The target is the esterase TesA from Pseudomonas aeruginosa: QTLLVVGDSISAALGLDTSQGWVALLQKRLADEGYDYRVVNASISGDTSAGGLARLPALLAEEKPALVVIELGGNDGLRGMAPAQLQQNLASMAQKARAEGAKVLLLGIQLPPNYGPRYIEAFSRVYGAVAAQEKTALVPFFLEGVGGVQGMMQADGIHPALAAQPRLLENVWPTLKPLL

The starting design is an 89-residue minibinder: ETAADLAENRAIVVRQARALGGQVSYLRRALREAIRAGAPRRKVRELRSRLRKTTRVYRLHRRVLRSGQPMTGRLARRLDRAFLKVIRW

Co-folded model of the target and the binder:
Amino acid sequence: QTLLVVGDSISAALGLDTSQGWVALLQKRLADEGYDYRVVNASISGDTSAGGLARLPALLAEEKPALVVIELGGNDGLRGMAPAQLQQNLASMAQKARAEGAKVLLLGIQLPPNYGPRYIEAFSRVYGAVAAQEKTALVPFFLEGVGGVQGMMQADGIHPALAAQPRLLENVWPTLKPLL
Amino acid sequence: ETAADLAENRAIVVRQARALGGQVSYLRRALREAIRAGAPRRKVRELRSRLRKTTRVYRLHRRVLRSGQPMTGRLARRLDRAFLKVIRW
Repeated sequence: QTLLVVGDSISAALGLDTSQGWVALLQKRLADEGYDYRVVNASISGDTSAGGLARLPALLAEEKPALVVIELGGNDGLRGMAPAQLQQNLASMAQKARAEGAKVLLLGIQLPPNYGPRYIEAFSRVYGAVAAQEKTALVPFFLEGVGGVQGMMQADGIHPALAAQPRLLENVWPTLKPLL
Repeated sequence: ETAADLAENRAIVVRQARALGGQVSYLRRALREAIRAGAPRRKVRELRSRLRKTTRVYRLHRRVLRSGQPMTGRLARRLDRAFLKVIRW
């Protein structure tokens, strides 16, 4: 069976060897625990929810995944885009994946505190709203224990460091495992 | 473009300017800490370069916002492209 990851630079392992990224660690965990899953990492650095939505139909047709993990919206939020547009795009992605028989896992993103509390809160609510509306599984805080933590971020303070990759997998695994 | 479109574009650019200001503050602290800790010269040069580029984009956003000119879609998109060179996932 195929597990498809559609994400941005966090899942593309920007700044790291791809074999060290959390998605590569997921592939190792699946093999080590005896799951018959092939992981396809279709993540693109810089991608937005609109970009992911545009690419998703072709990926579904080509890969025919049993499980789709969506790690998008961070760039939407970083750029200051309207949360309603993000919600619409993520809901559409979930609908398309489910229509092709896939289960969906949504990874929630938190914005850095410098965007202001009202925008941060509105943005963060999108993921819970989509998960409720589309009945997807949800990791509410993908970067928990990572974002803004000393030693867990690359020099830019934006991208997770090598040391963070196991924690990113830990944040996902308890919610992902029951979907296998 | 409508007055509502211009207002929305301005709100986006204001949020971007806040992010840039925060990133400039972060990079200044990281650079000071790296110098104090005797970090490799390559690391210090990288932080200086990121700080310089981010500060330039921050100043651009602020200059446009202070100008009072209408925040057309074309102008907002130009600022967005500059923003993405220094802040993206």

The binder's last residue sits in a target pocket lined by Ser9, Ile10, Gly74, Leu78 and Ile158. Its three helices meet target patches around Arg79, Asn114 and Asp156. All structures and outcomes here come from computation, and none has been checked by experiment. Each round is compared with the reference, the best design so far.

## Round 1: positions 12 and 87

Ile12Tyr/Ile87Val changes two binder isoleucines: one in helix 1 against target Gly80, the other in the tail against target Leu78 and Ile158. Does binding survive intact?

No, it is predicted to weaken greatly. No reliable bound arrangement emerges, so contacts cannot show which change is responsible.

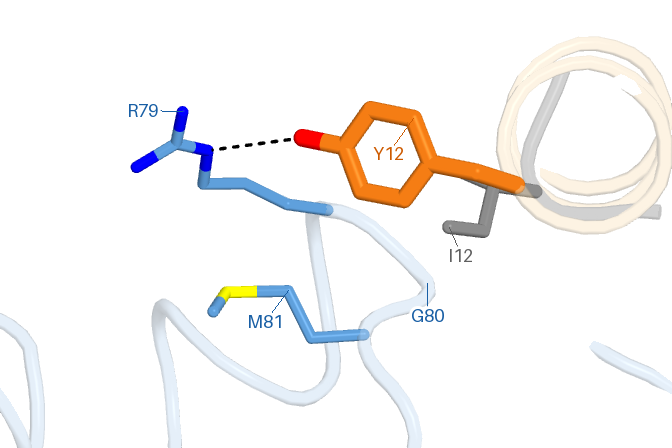
Ile12Tyr near target Arg79, Gly80 and Met81, with the old side chain gray, the new one orange and target residues blue. Here and below, any dashes link polar atoms that lie close in one sampled model; the description keeps to bonds found in a majority of the models.

## Round 2: positions 22 and 89

Binder Gly22 grazes target Asn114, while binder Trp89 fills the pocket and hydrogen-bonds to the backbone of target Ile158. Would Gly22Gln/Trp89His outcompete the reference?

No, it is predicted to lose badly, and its placement is uncertain. Crowding at 22 or a polar ring in a greasy pocket could be responsible.

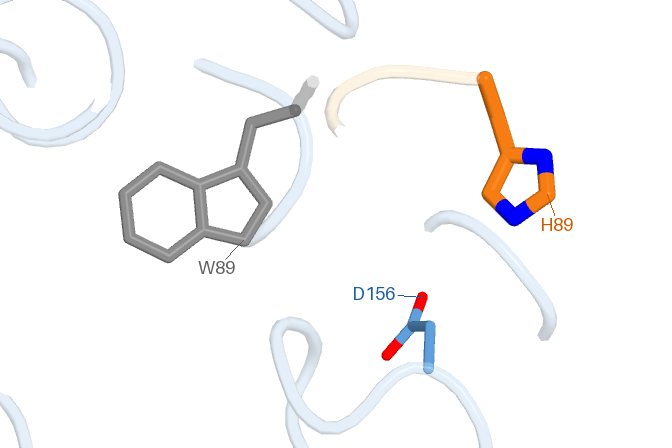
Trp89His near target Asp156, with the old binder laid onto the new pose.

## Round 3: position 87

Ile87Val alone trims one carbon from the side chain touching target Leu78 and Ile158. Is that a gain, a loss or neutral for binding?

A predicted loss. Valine reaches only Leu78, and binder Trp89 loses a hydrogen bond to the backbone of target Ser9. The shorter side chain may seat the tail less well.

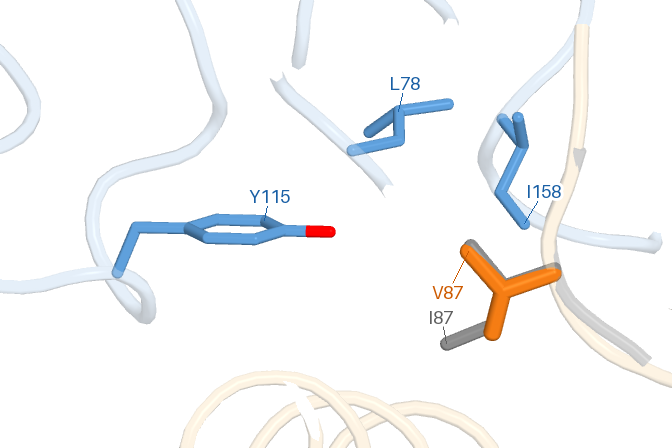
Ile87Val beside target Leu78, Tyr115 and Ile158.

## Round 4: positions 23 and 89

Gln23Phe/Trp89Leu replaces the pocket tryptophan and a helix 1 glutamine that touches target Ile158 and hydrogen-bonds to the backbone of target Asp156. Does binding hold up?

Yes, it is predicted to stay about level. Phe23 trades the hydrogen bond for packing on Asp156. Leu89 touches less of the pocket but keeps target Ile10, Gly74, Leu78 and Ile158, which may be enough. The reference stays.

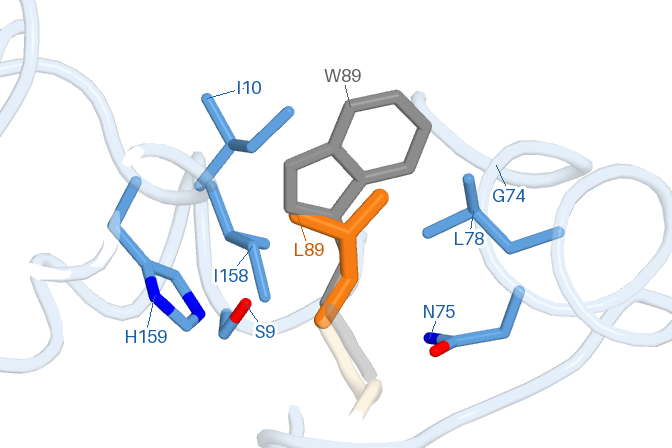
Trp89Leu among target Ser9, Ile10, Gly74, Leu78 and Ile158.

## Round 5: position 88

In the binder's tail, Arg88 hydrogen-bonds through its backbone to target His159. Would Arg88Gln beat the reference to the target?

Plausibly not; they are modelled as evenly matched. Glutamine keeps the bond, as one would expect of a backbone contact.

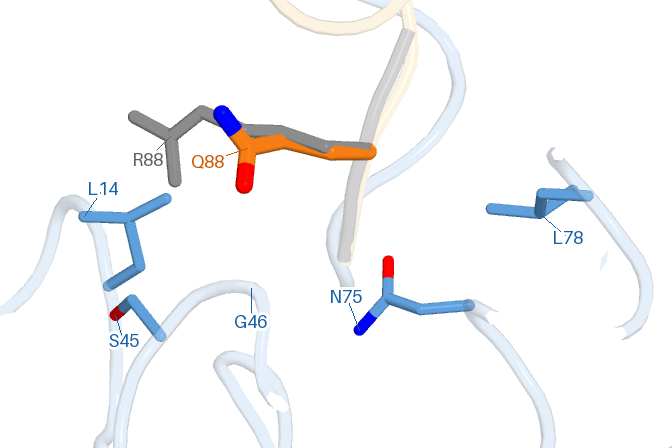
Arg88Gln near target Leu14, Ser45 and Gly46.

## Round 6: positions 15 and 26

Binder Arg15 hydrogen-bonds to the backbone of target Gly80 and leans on target Tyr119, while binder Tyr26 rests on target Asp156 and Gly157. Is Arg15Ile/Tyr26Glu a gain, a loss or neutral?

A large predicted loss, with no dependable pose. Isoleucine cannot make arginine's hydrogen bond, and glutamate may repel Asp156, but the two effects cannot be separated.

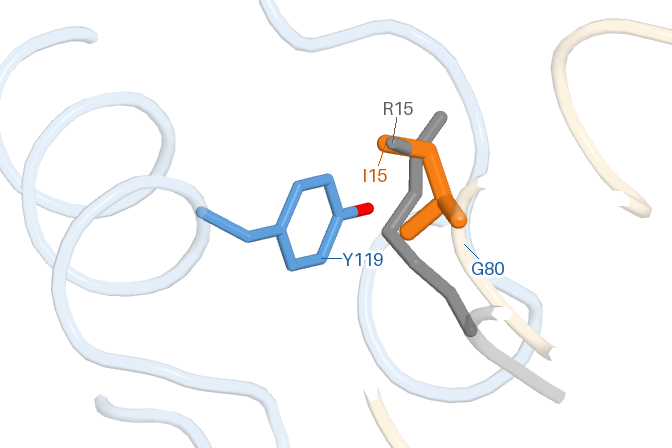
Arg15Ile beside target Gly80 and Tyr119.

## Round 7: positions 18 and 26

Arg18Leu/Tyr26Ile replaces that same tyrosine and a helix 1 arginine whose backbone hydrogen-bonds to target Asn114. Does binding come through intact?

No, computed binding falls sharply. Leu18 only brushes the target, Ile26 loses target Gly157, and binder residues 18, 19 and 23 lose their hydrogen bonds. Helix 1 seems to sit less snugly.

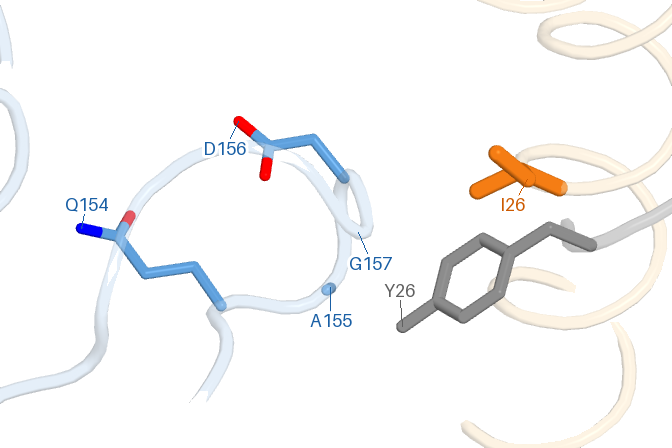
Tyr26Ile beside target Gln154, Ala155, Asp156 and Gly157.

## Round 8: positions 80 and 87

Binder Asp80, in helix 3, forms a salt bridge with target Arg79, and binder Ile87 touches target Leu78 and Ile158. Would Asp80Glu/Ile87Leu outcompete the reference?

Probably not; the predictions are about equal. Glu80 keeps the bridge, and Leu87 keeps Ile158 but leaves Leu78. Preserving charge at one position and bulk at the other may suffice.

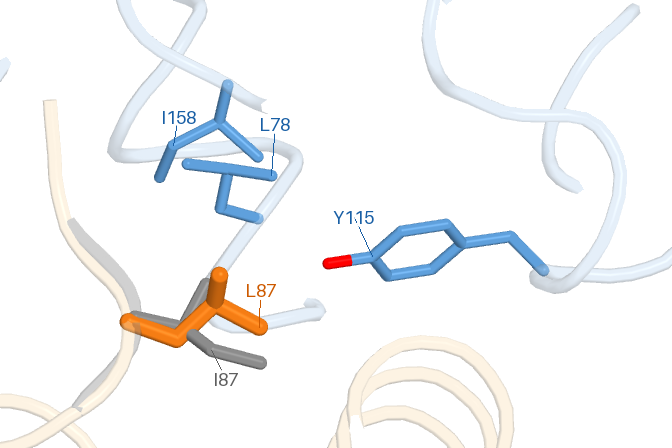
Ile87Leu beside target Leu78, Tyr115 and Ile158.

## Round 9: position 88

Arg88Ser puts a small polar residue where the binder's backbone bonds to target His159. Would you call it a gain, a loss or neutral?

A predicted gain, and this variant becomes the reference. The contacts are unchanged and do not explain it. Since glutamine also removes the charge without helping, serine's small size may be what matters.

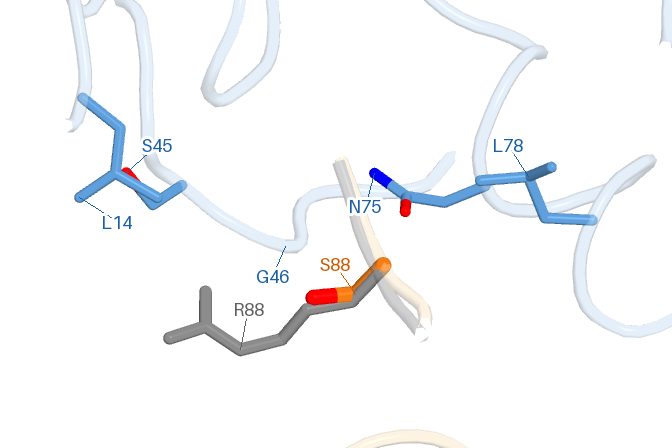
Arg88Ser near target Leu14, Ser45 and Gly46.

## Round 10: positions 46 and 89

Glu46Phe/Trp89Leu replaces a helix 2 glutamate that scarcely reaches target Ala155, along with the pocket tryptophan. Does binding survive?

Yes, and it is predicted to improve, so both changes are carried forward. Phe46 lies against target Ala155 and Asp156, binder Tyr26 gains a hydrogen bond to the backbone of target Gly157, and Leu89 keeps the tryptophan's backbone bonds. Swapping an acid for a ring near Asp156 plausibly helps, though this round does not isolate it.

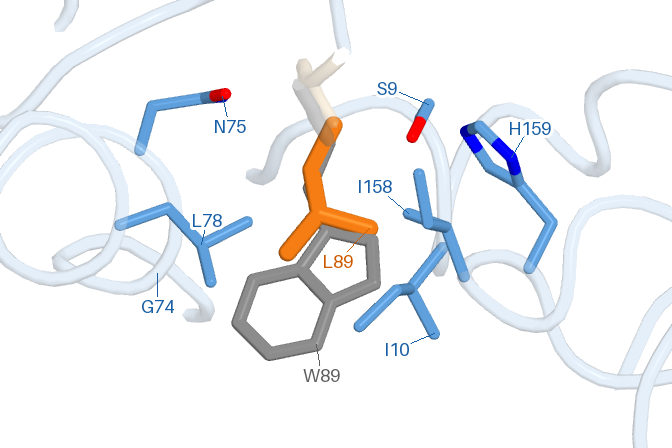
Trp89Leu among target Ser9, Ile10, Gly74, Leu78 and Ile158.

## Round 11: position 50

Binder Arg50, in helix 2, now only skims target Asp156. Would Arg50Asn win out over the reference?

Plausibly not; predicted binding is much the same. Asn50 makes no lasting target contact, suggesting that the arginine adds little here.

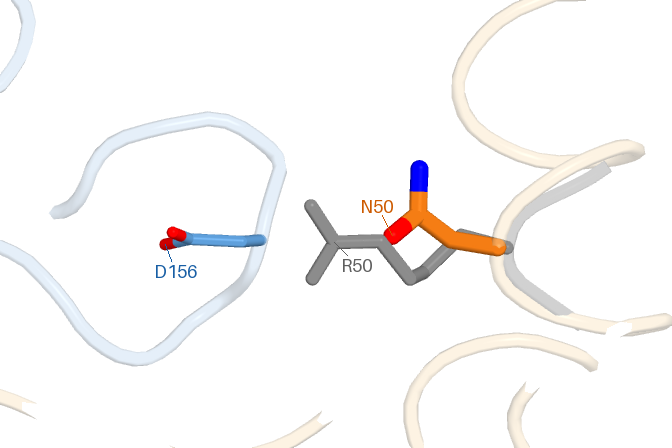
Arg50Asn near target Asp156.

## Round 12: position 26

Binder Tyr26 now covers target Asp156 and Gly157 and hydrogen-bonds to the target backbone at Ala155 and Gly157. Is Tyr26Ile alone a gain, a loss or neutral?

A large predicted loss. Isoleucine hardly reaches this loop, and binder Phe46 and Leu47 lose their contacts with it too. The tyrosine appears to support the packing of its neighbors.

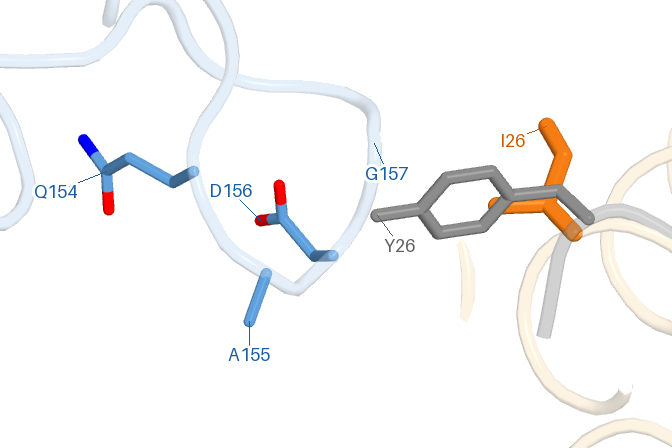
Tyr26Ile beside target Gln154, Ala155, Asp156 and Gly157.

## Round 13: position 89

Leu89Tyr puts a ring where leucine touches target Ile10, Gly74, Leu78 and Ile158. Does binding stay intact?

Yes, it is predicted to be about unchanged, and leucine stays. Tyrosine keeps those contacts and the backbone bonds while adding target Asp8. The pocket apparently accepts extra bulk without rewarding it.

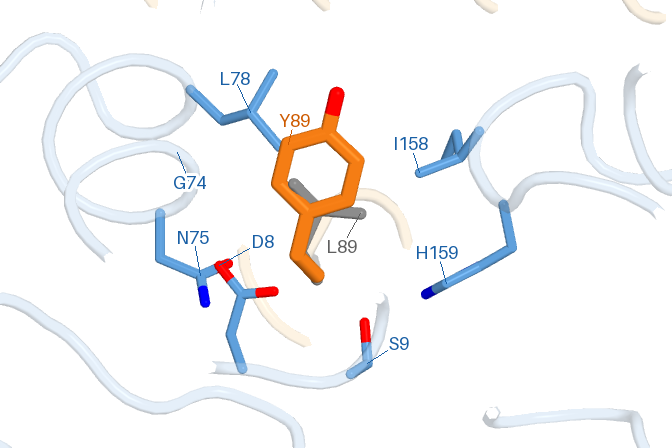
Leu89Tyr among target Asp8, Ser9, Gly74, Leu78 and Ile158.

## Round 14: position 46

Phe46Gln replaces the ring lying on target Ala155 and Asp156 with a flexible amide. Would this variant outcompete the reference?

No, it is expected to lose. Gln46 merely grazes Ala155, and binder Tyr26 loses its hydrogen bond to target Gly157. In this reference, the ring's broad face seems to help hold the loop.

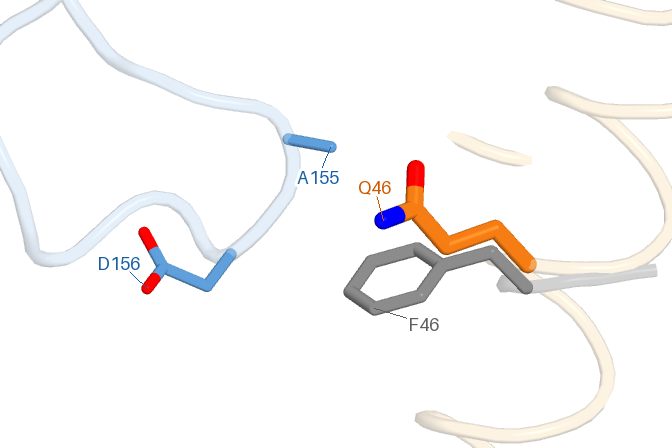
Phe46Gln beside target Ala155 and Asp156.

## Round 15: positions 19 and 23

Binder Ala19 touches target Tyr115, while binder Gln23 contacts target Ile158 and bonds to the backbone of target Asp156. Is Ala19Gly/Gln23Phe a gain, a loss or neutral?

A predicted gain, and both changes enter the reference. Phe23 packs against Asp156 and Ile158, while Gly19 makes only glancing contact. Binder Tyr26 gives up its hydrogen bonds and its Asp156 contact. The new packing may outweigh those losses, but Phe23 was also part of the level result in round 4, so any benefit may depend on its surroundings.

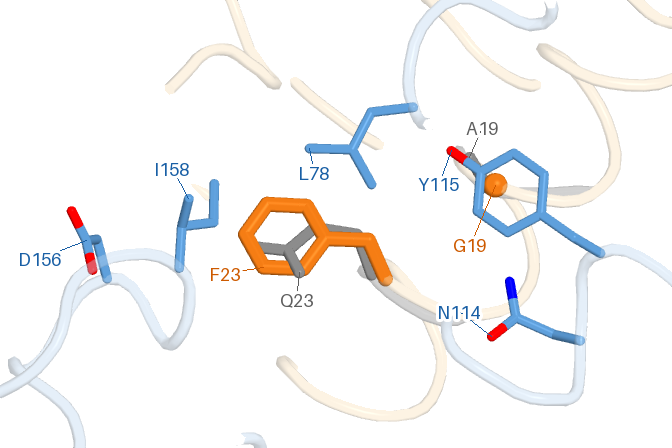
Gln23Phe and Ala19Gly near target Asn114, Tyr115, Asp156 and Ile158.

## Round 16: position 27

Binder Leu27, in helix 1, has no consistent contact with the target. Does binding survive Leu27Tyr?

Yes, at about the same predicted strength, so the change is not kept. Tyr27 touches target Asp156 and hydrogen-bonds to its backbone, but binder Phe23 loses contact with that residue. One interaction may simply replace another.

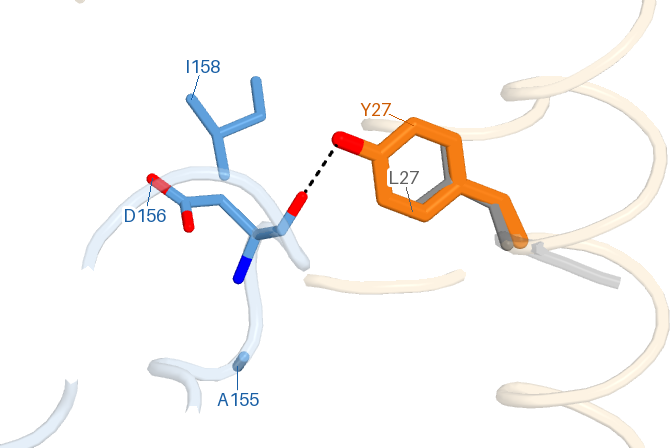
Leu27Tyr near target Ala155, Asp156 and Ile158.

## Round 17: positions 18 and 22

Binder Arg18 now hydrogen-bonds to target Asn114 and Tyr115, and binder Gly22 sits just within reach of Asn114. Would Arg18Val/Gly22Gln outcompete the reference?

No, it is predicted to fall far behind. Val18 touches both target residues without the hydrogen bonds, and Gln22 presses on target Pro112 and Asn114. Lost bonds, crowding or both could be the cause.

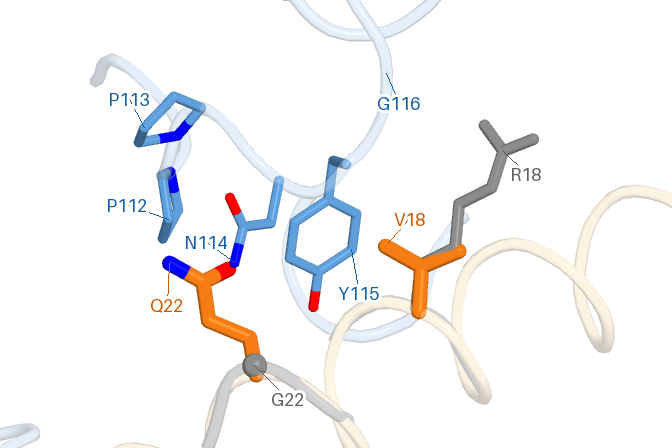
Arg18Val and Gly22Gln beside target Pro112, Asn114 and Tyr115.

## Round 18: positions 33 and 46

Glu33Arg/Phe46Glu reverses a helix 1 charge that has no regular target partner and removes the ring on target Ala155 and Asp156. Is this a gain, a loss or neutral?

Neutral, by prediction, so the reference stays. Arg33 just brushes target Gln150, and Glu46 makes no persistent contact. The contacts do not explain the contrast with round 14; perhaps binder Phe23 now secures the loop, or Arg33 compensates.

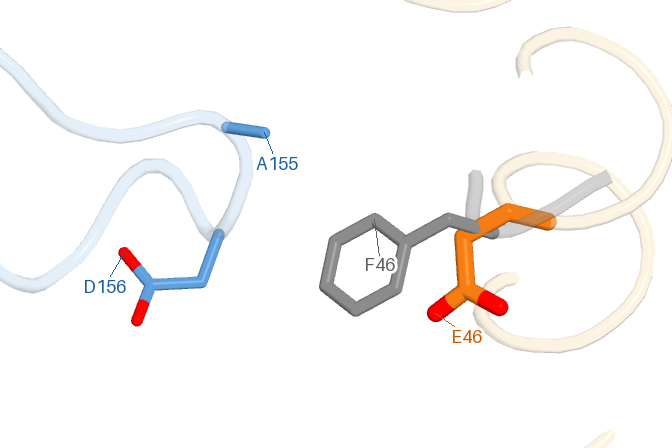
Phe46Glu beside target Ala155 and Asp156.

## What TesA wants from a binder

The best design comes from round 15, carries Ala19Gly/Gln23Phe/Glu46Phe/Arg88Ser/Trp89Leu, and is predicted to bind far better than the start: ETAADLAENRAIVVRQARGLGGFVSYLRRALREAIRAGAPRRKVRFLRSRLRKTTRVYRLHRRVLRSGQPMTGRLARRLDRAFLKVISL

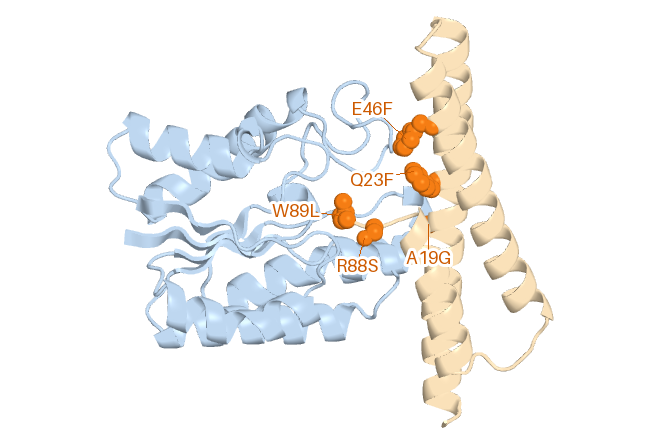
The whole final complex, with the target pale blue, the binder pale orange and side chains that differ from the start as orange spheres.

The predictions favor a tail that places binder residue 89 in the pocket, its backbone hydrogen-bonded to target Ser9, Gly46 and Asn75. Leucine or a large aromatic side chain serves there. Beside it, they prefer serine at 88 to arginine or glutamine, and isoleucine at 87 to valine, with leucine tolerated alongside Asp80Glu. In helix 3, the binder's acid at 80 pairs with target Arg79, and binder Phe83 and Leu84, neither of them varied, pack against the same arginine.

Against the target loop from Ala155 to Ile158, the predictions favor aromatic rings. Binder Tyr26 has the strongest case, probably through its reach to target Gly157, since the best design does without its hydrogen bonds. Binder Phe23, paired with Gly19, is also favored, while the value of Phe46 seems to depend on context.

Along helix 1, the predictions favor keeping binder Ile12 and Arg15 against target Gly80, and binder Arg18 and Gly22 beside target Asn114, although that evidence comes only from paired changes. They argue most directly against replacing Tyr26 with a shorter, branched side chain and against trimming Ile87.